The target was an FHA domain-containing protein from Chlorellaceae.

Target sequence: MTDSDTPQEPALLTLRLTRGPAAGTELVVQAPAQILGRTRVPRQLQIKDPNVSERHAQIAWDGKTWTVRDLGSSNGTTLNGRALERQGDACPLRNGDVIGFGDETEAAAEVLPAPDESQTVEHYIQAEAARLAEKLRARAEQATNKLRREWATHAKGVFT

Starting minibinder sequence: SSELLDAFLKGIDYVVKKLAGDADKIEKFLKETLEELKKVDPDNADQQGVIQFLKRSIRFIRKK

Backbone model:
Amino acid sequence: MTDSDTPQEPALLTLRLTRGPAAGTELVVQAPAQILGRTRVPRQLQIKDPNVSERHAQIAWDGKTWTVRDLGSSNGTTLNGRALERQGDACPLRNGDVIGFGDETEAAAEVLPAPDESQTVEHYIQAEAARLAEKLRARAEQATNKLRREWATHAKGVFT
Amino acid sequence: SSELLDAFLKGIDYVVKKLAGDADKIEKFLKETLEELKKVDPDNADQQGVIQFLKRSIRFIRKK
Repeated sequence: MTDSDTPQEPALLTLRLTRGPAAGTELVVQAPAQILGRTRVPRQLQIKDPNVSERHAQIAWDGKTWTVRDLGSSNGTTLNGRALERQGDACPLRNGDVIGFGDETEAAAEVLPAPDESQTVEHYIQAEAARLAEKLRARAEQATNKLRREWATHAKGVFT
Repeated sequence: SSELLDAFLKGIDYVVKKLAGDADKIEKFLKETLEELKKVDPDNADQQGVIQFLKRSIRFIRKK
């Protein structure tokens, strides 16, 4: 029997910055809520982009889903290209959504469900480790492929 | 980053093979690893991913 009235464990939310001055950064969002903004302050996630407001947006867990809202930012917040109301109500944030913070910064949201508590500790650890290992492997492959391209360009210059 | 991946996989293998069935030892190992990682380059994105993995795993163990 599912107990839907009990607050659920927050899903894991990671924001991967994909565009803008801080592209390549990953931000792990902690429950119950965090503010995203330009400045580094307690309980705030920093986006290193001068066009992002000091207190730009809030991401919060409402008990069953992550949400995002604009906090009156100067340059606005978008969700999948749609402009959010300035100082507006929280909007649902789902896996694969794209958030724009101002004109230049975009972040891809990755939402993973809270774990099944019936699984063993070992099974949980193996499953979560497999996900992380794929991320680490993909980054290592990106770096290696970049080096291979640079080496191939150099070798052509030497042998031509 | 390849070195981090190799160390990570060895740590997971240790937990699964040597500490299997002993949640208290698993939790202790994860907590000690977490504290050591906090002392090293906190701005590394791959390392932050491992730190989050450790925190979530410790929380899962505590809930059981």

All structures and outcomes here came from computed predictions, not from measurements.

Lys64Trp in the binder was predicted to weaken binding greatly against the starting design, which remained the baseline. The terminal lysine had hydrogen-bonded to the backbone of target Glu117 and Gln119 and rested against Val121. With tryptophan, the binder could not be placed reliably, perhaps because a bulky ring could not reproduce the bonds of a slender, flexible side chain.

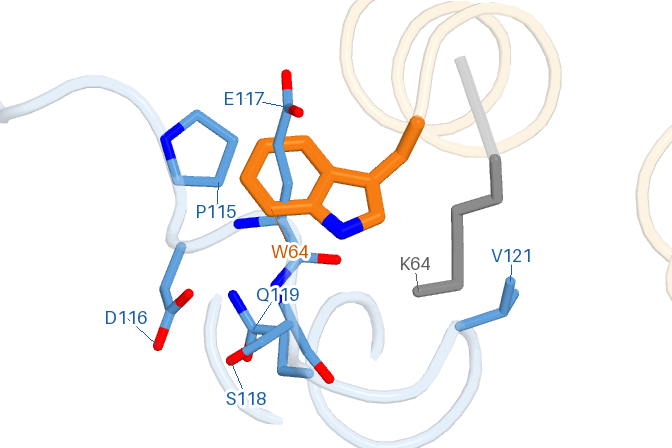
Lys64Trp laid onto the earlier pose near target Glu117, Gln119 and Val121, with the old side chain gray, the new one orange and target residues blue. In every panel, a dashed line is a polar contact in that particular model; some don't hold up in repeat predictions, and the text doesn't count them.

According to the prediction, the Ser1Thr/Leu30Ile/Asp43Leu/Gln52Phe variant bound worse than the baseline. Of the four binder residues replaced, only Gln52 had made a substantial contact, against target Val28. The variant had no dependable pose, so the loss could not be traced to any one substitution.

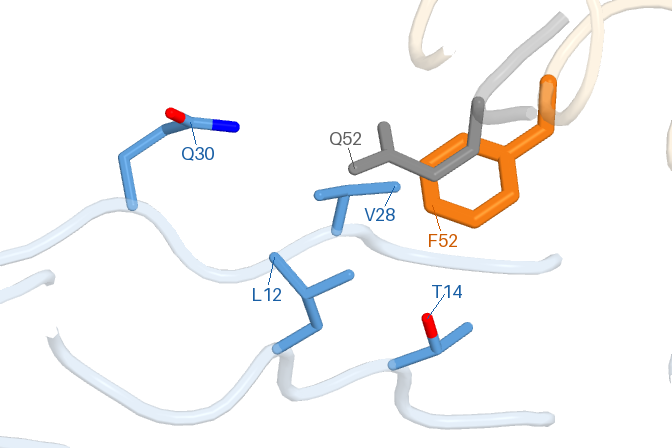
Gln52Phe beside target Leu12, Thr14, Val28 and Gln30.

The predicted effect of Val16Ala/Lys17Glu/Gly49Ser on affinity was beneficial. Binder Ser49 supplied a hydroxyl that hydrogen-bonded to target Arg139, the smaller Ala16 drew back from target Gln126, and position 17 made no lasting contact. Elsewhere, binder Arg56 gained a hydrogen bond to the backbone of target Pro113. The new bonds may have outweighed some lost packing, and all three substitutions entered the baseline.

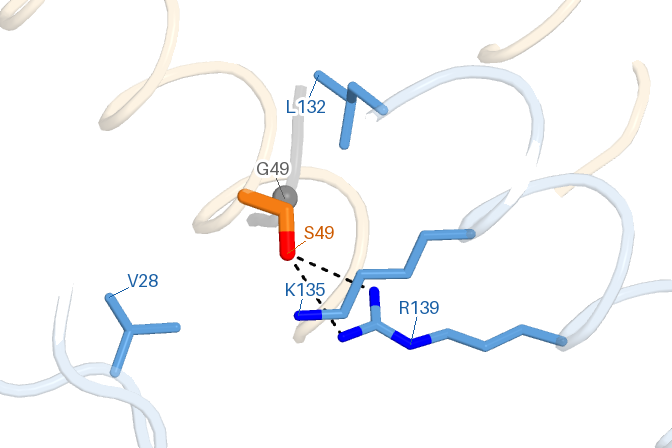
Gly49Ser with target Val28, Leu132, Lys135 and Arg139.

Asp6Glu/Asp13Ser/Gln47Val/Gln48Ile was a computed gain for binding and was carried forward. In the binder, the longer Glu6 reached target Leu136, and Ile48 packed against target Val28, which glutamine had only grazed. Ser13 and Val47 made little or no contact. Binder Leu9 also settled onto target Ala129, Leu132 and Ala133, as binder Leu5 and Phe8 gave up some packing. A better hydrophobic fit was a plausible cause, though no substitution was isolated.

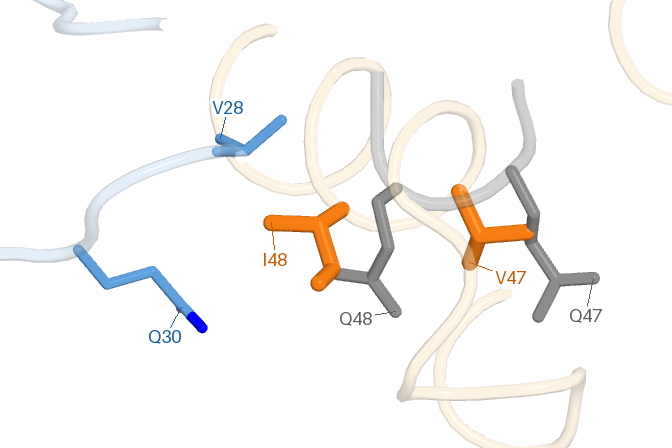
Gln48Ile and Gln47Val near target Val28 and Gln30.

With Ile26Trp/Ser49Ile/Arg56Asn/Lys63Arg, the binder was expected to bind far less strongly. No reliable complex emerged. Binder Arg56 had formed a salt bridge with target Glu9, hydrogen-bonded to the backbone of Pro10 and Pro113, and lain against Leu12, Ala114, Pro115 and Tyr124. A short, neutral asparagine probably could not maintain that network, although the added bulk at binder positions 26 and 49 may also have hurt.

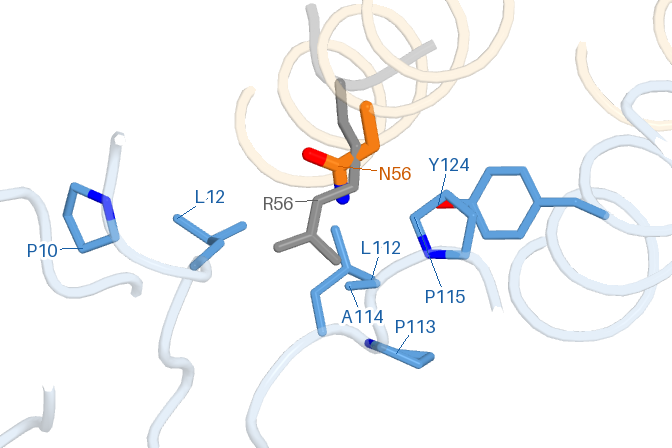
Arg56Asn among target Pro10, Leu12, Pro113, Pro115 and Tyr124.

The modelled affinity conferred by Lys64Arg trailed that of the baseline. Arginine kept the hydrogen bonds to the backbone of target Glu117 and Gln119 but lost the packing on Val121. Binder Phe53 and Ser57 also lost contact with target Tyr124 and Ile125, respectively. Preserving the charge was apparently not enough, and lysine's slimmer tip may have fitted better.

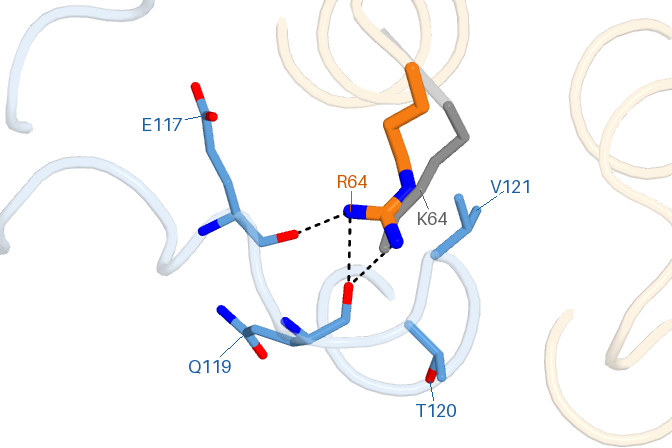
Lys64Arg beside target Glu117, Gln119, Thr120 and Val121.

Ser49Asp/Phe53Tyr/Arg56Phe in the binder sharply weakened predicted binding and left no trustworthy pose. Binder Phe53 had sat against Tyr124, Ile125, Glu128, Ala129 and Leu132 on the target helix, where an extra hydroxyl could have been costly to bury. Phenylalanine at binder position 56 could supply neither arginine's salt bridge nor its hydrogen bonds, and Asp49 put a charge near target Val28 and Leu132. Any of these might have contributed.

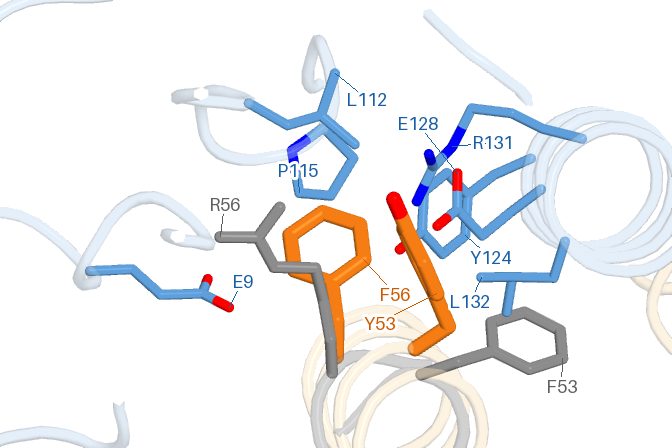
Arg56Phe and Phe53Tyr laid onto the earlier pose, with target Glu9, Pro115, Tyr124, Glu128 and Leu132.

The Ala16Gly/Glu17Lys/Gln52Arg/Ser57Ala variant bound worse than the baseline, according to the prediction. Binder Arg52 added packing on target Val28 and a hydrogen bond to the Val29 backbone. However, target Ile125 lost packing from binder positions 16 and 57, as Gly16 only brushed it and Ala57 lay against target Tyr124 instead. Glycine may also have destabilized the binder's first helix.

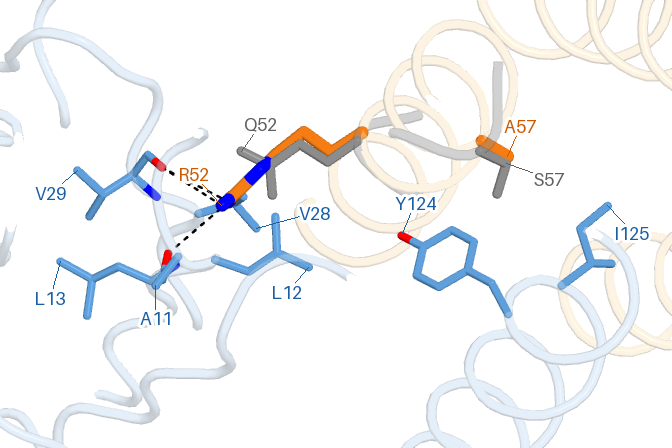
Gln52Arg and Ser57Ala with target Leu12, Val28, Val29, Tyr124 and Ile125.

The expected effect of Ala16Arg/Gln52Lys/Arg59Lys on affinity was strongly detrimental. Binder Lys52 left target Leu12 for a salt bridge with Glu26, binder Lys59 lost the bridge to target Glu9, and binder Arg16 lay on target Gln126 instead of Ile125. The whole binder shifted, taking its Leu9 off the target helix. The new charge pair seemed poor compensation for that rearrangement.

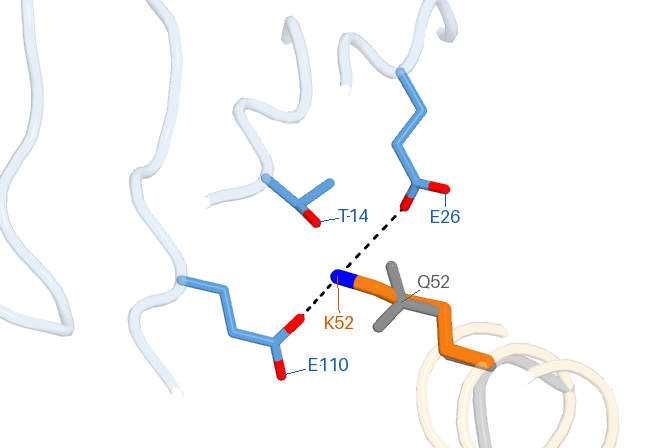
Gln52Lys near target Thr14, Glu26 and Glu110, with the old binder laid onto the new pose.

Leu5Lys/Lys10Arg was a large predicted loss for binding, and the binder's placement became uncertain. Its Leu5 had packed against target Leu136, whereas its Lys10 had no stable partner. Putting a charge at a leucine-to-leucine contact was the likelier cause, though the two substitutions were not tested apart.

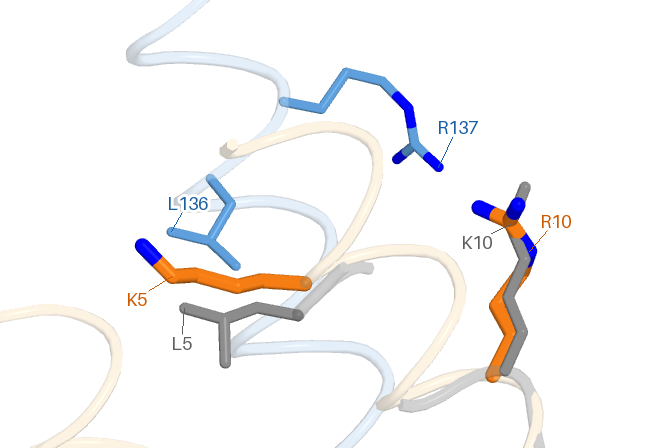
Leu5Lys and Lys10Arg with target Leu136 and Arg137.

Edited by Glu17Lys/Ile48Gln, the binder was predicted to bind less strongly. Both substitutions restored starting residues. Gln48 gave up the packing on target Val28, consistent with that valine preferring a nonpolar partner, while position 17 still only skimmed target Gln126. The backbone hydrogen bond from binder Gly21 to target Glu122 also disappeared.

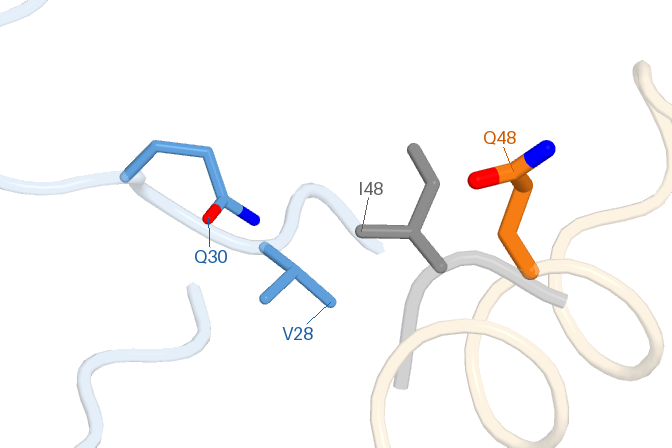
Ile48Gln beside target Val28 and Gln30.

The computed affinity with Leu9Asp/Leu30Gln/Asp43Asn/Asp46Lys fell far below that of the baseline, with no credible pose. Leu9Asp placed a carboxylate where leucine had covered target Ala129, Leu132 and Ala133. Asp43Asn removed the charge paired with target Arg40, and Asp46Lys reversed the one paired with target Arg139. Each was a plausible liability, but their shares could not be separated.

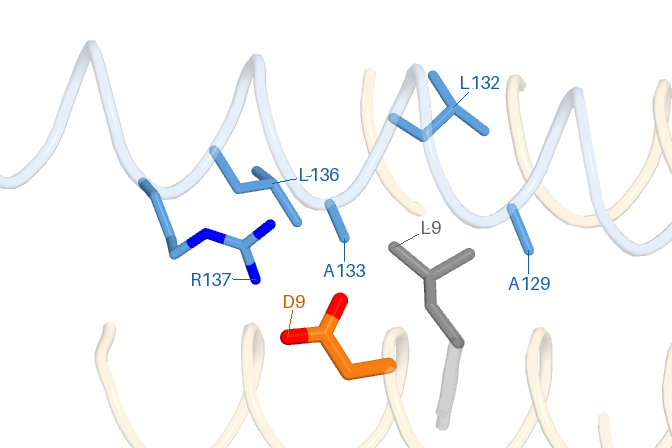
Leu9Asp laid onto the earlier pose, near target Ala129, Leu132, Ala133 and Leu136.

Lys10Met/Ile48Met/Arg59Lys/Ile61Val in the binder weakened modelled binding. Positions 48, 59 and 61 kept their respective target partners, Val28, Glu9 and Val121, and Met10 added packing on target Ala129, so the local contacts did not explain the result. Losses elsewhere may have mattered: binder Gly21 and Ile26 parted from target Glu122, and binder Phe53 from target Tyr124.

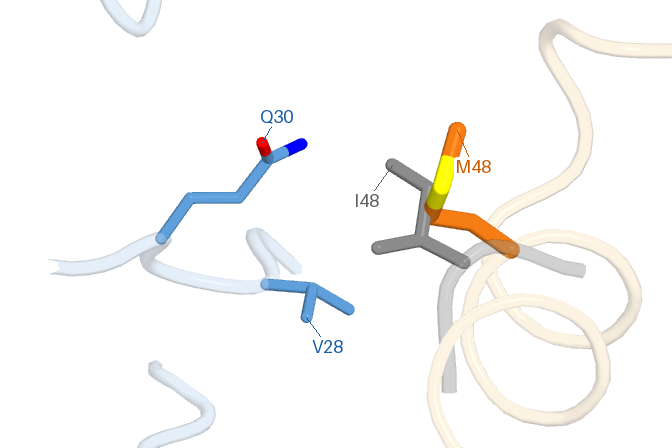
Ile48Met next to target Val28 and Gln30.

According to the prediction, the Lys10Ser/Val40Leu variant bound better than the baseline, which it replaced. Neither binder position touched the target consistently before or after, so the contacts offered no explanation. An indirect effect on the binder's own fold or surface charge was possible.

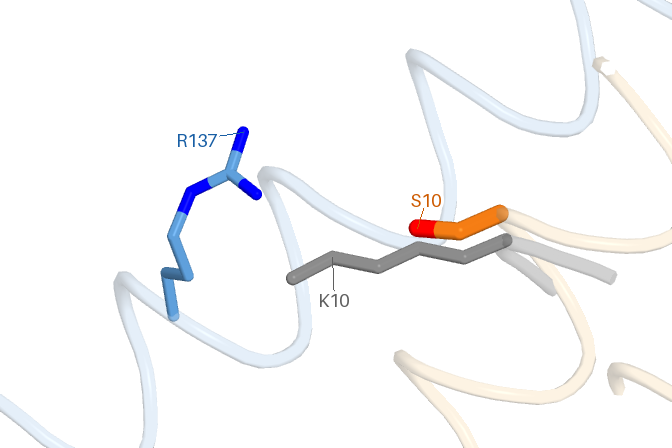
Lys10Ser with target Arg137.

For Ser57Ala, no appreciable effect on affinity was expected, and the baseline kept serine. Both side chains packed against target Ile125, suggesting that the hydroxyl was dispensable. This also made Ser57Ala a less likely cause of the earlier loss with Ala16Gly/Glu17Lys/Gln52Arg/Ser57Ala.

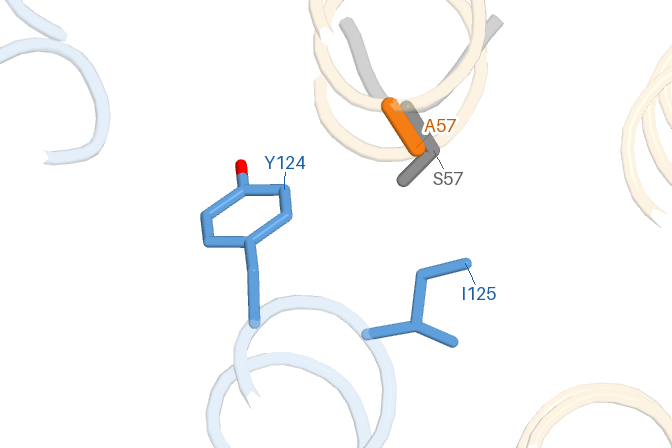
Ser57Ala beside target Tyr124 and Ile125.

Gln52Arg on its own was a predicted loss for binding. Arginine kept the contact with target Leu12, added packing on Val28, and hydrogen-bonded to Thr14 and the backbone of Leu13 and Val29. These richer contacts did not account for the outcome. One possibility was that they failed to repay the cost of confining a flexible, charged side chain without an acidic partner.

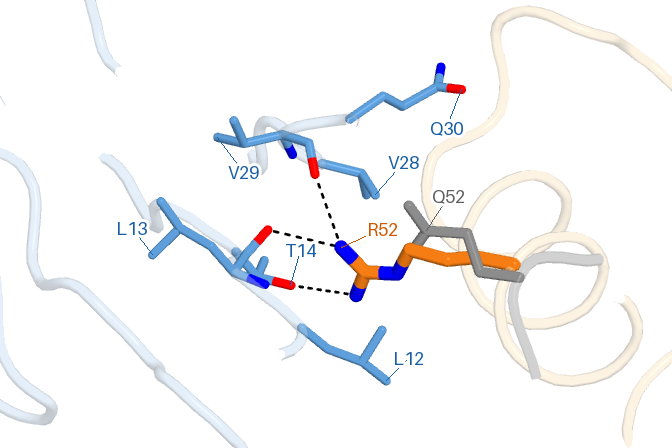
Gln52Arg among target Leu12, Leu13, Thr14, Val28 and Val29.

With Ala20Lys, the binder was expected to bind about as strongly as before, and the substitution was not kept. Both residues at this loop position rested against target Glu122. Lysine formed no salt bridge with it, which may have been why the complementary charge brought no benefit.

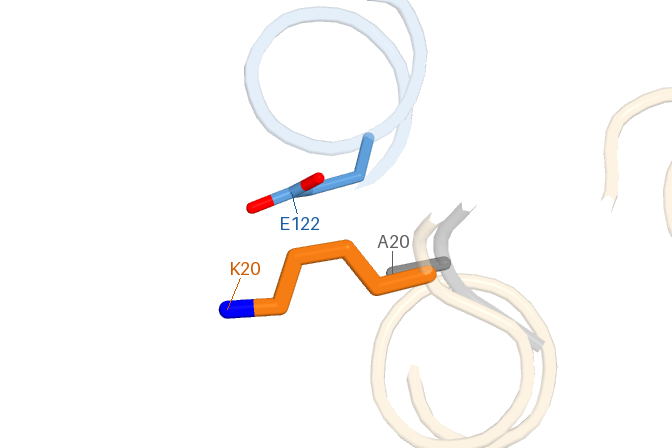
Ala20Lys next to target Glu122.

The predicted affinity conferred by Phe60Leu exceeded that of the baseline, and the substitution was adopted. Leucine kept the packing on target Val121 and Tyr124 while trading Pro115 and Gln119 for Glu9. Binder Arg56 also gained packing on target Glu9, although binder Arg56 and Lys64 lost their hydrogen bonds to the backbone of target Pro113 and Glu117, respectively. The smaller aliphatic side chain may have fitted this patch more comfortably than the ring.

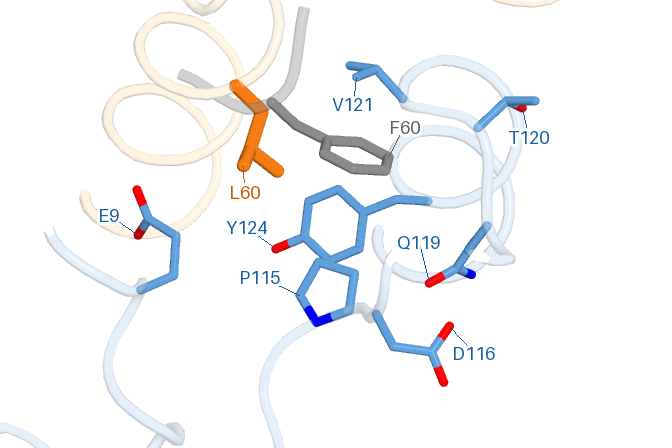
Phe60Leu with target Glu9, Pro115, Gln119, Val121 and Tyr124.

Glu17Lys/Arg59Lys in the binder was computed to weaken binding. Lys59 retained the salt bridge to target Glu9 and position 17 stayed marginal, so the local contacts explained little. Binder Asp46 did come close to the like-charged target Glu26, a possible source of repulsion. Each substitution had also appeared in earlier losing variants, but never alone.

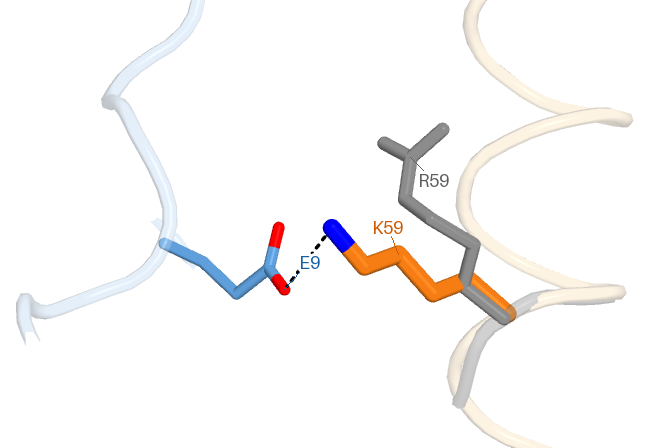
Arg59Lys beside target Glu9.

The best design was the baseline established by Phe60Leu, which was predicted to bind far better than the start and had a confidently modelled interface. It carried Asp6Glu/Lys10Ser/Asp13Ser/Val16Ala/Lys17Glu/Val40Leu/Gln47Val/Gln48Ile/Gly49Ser/Phe60Leu.

Final sequence: SSELLEAFLSGISYVAEKLAGDADKIEKFLKETLEELKKLDPDNADVISVIQFLKRSIRLIRKK

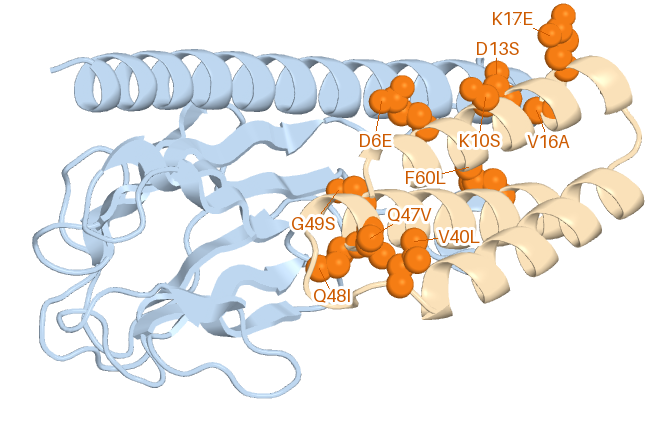
The whole final complex, with the target pale blue, the binder pale orange and side chains that differ from the start as orange spheres.

The predictions favored a binder that covered the target helix from Val121 to Leu136 with nonpolar side chains: Leu5, Leu9 and Ala16 from its first helix, and Phe53, Leu60 and Ile61 from its third. Leucine was preferred over phenylalanine at position 60, either serine or alanine served at 57, and Ile48 extended the packing to target Val28. Around this core, they favored complementary charges, with binder Arg56 and Arg59 on target Glu9, and binder Glu6, Asp43 and Asp46 on target Arg137, Arg40 and Arg139, respectively.

Single substitutions argued against arginine in place of binder Gln52, and against tryptophan or arginine in place of Lys64, although that lysine was no longer a main contact in the final design. Combined variants suggested, less directly, avoiding charges at binder positions 5 and 9, the loss of Arg56 or Asp46, glutamine at 48, tyrosine at 53, and lysine at 17 or 59. Preserving the hydrophobic core and its flanking salt bridges appeared to matter more for predicted binding than simply adding contacts.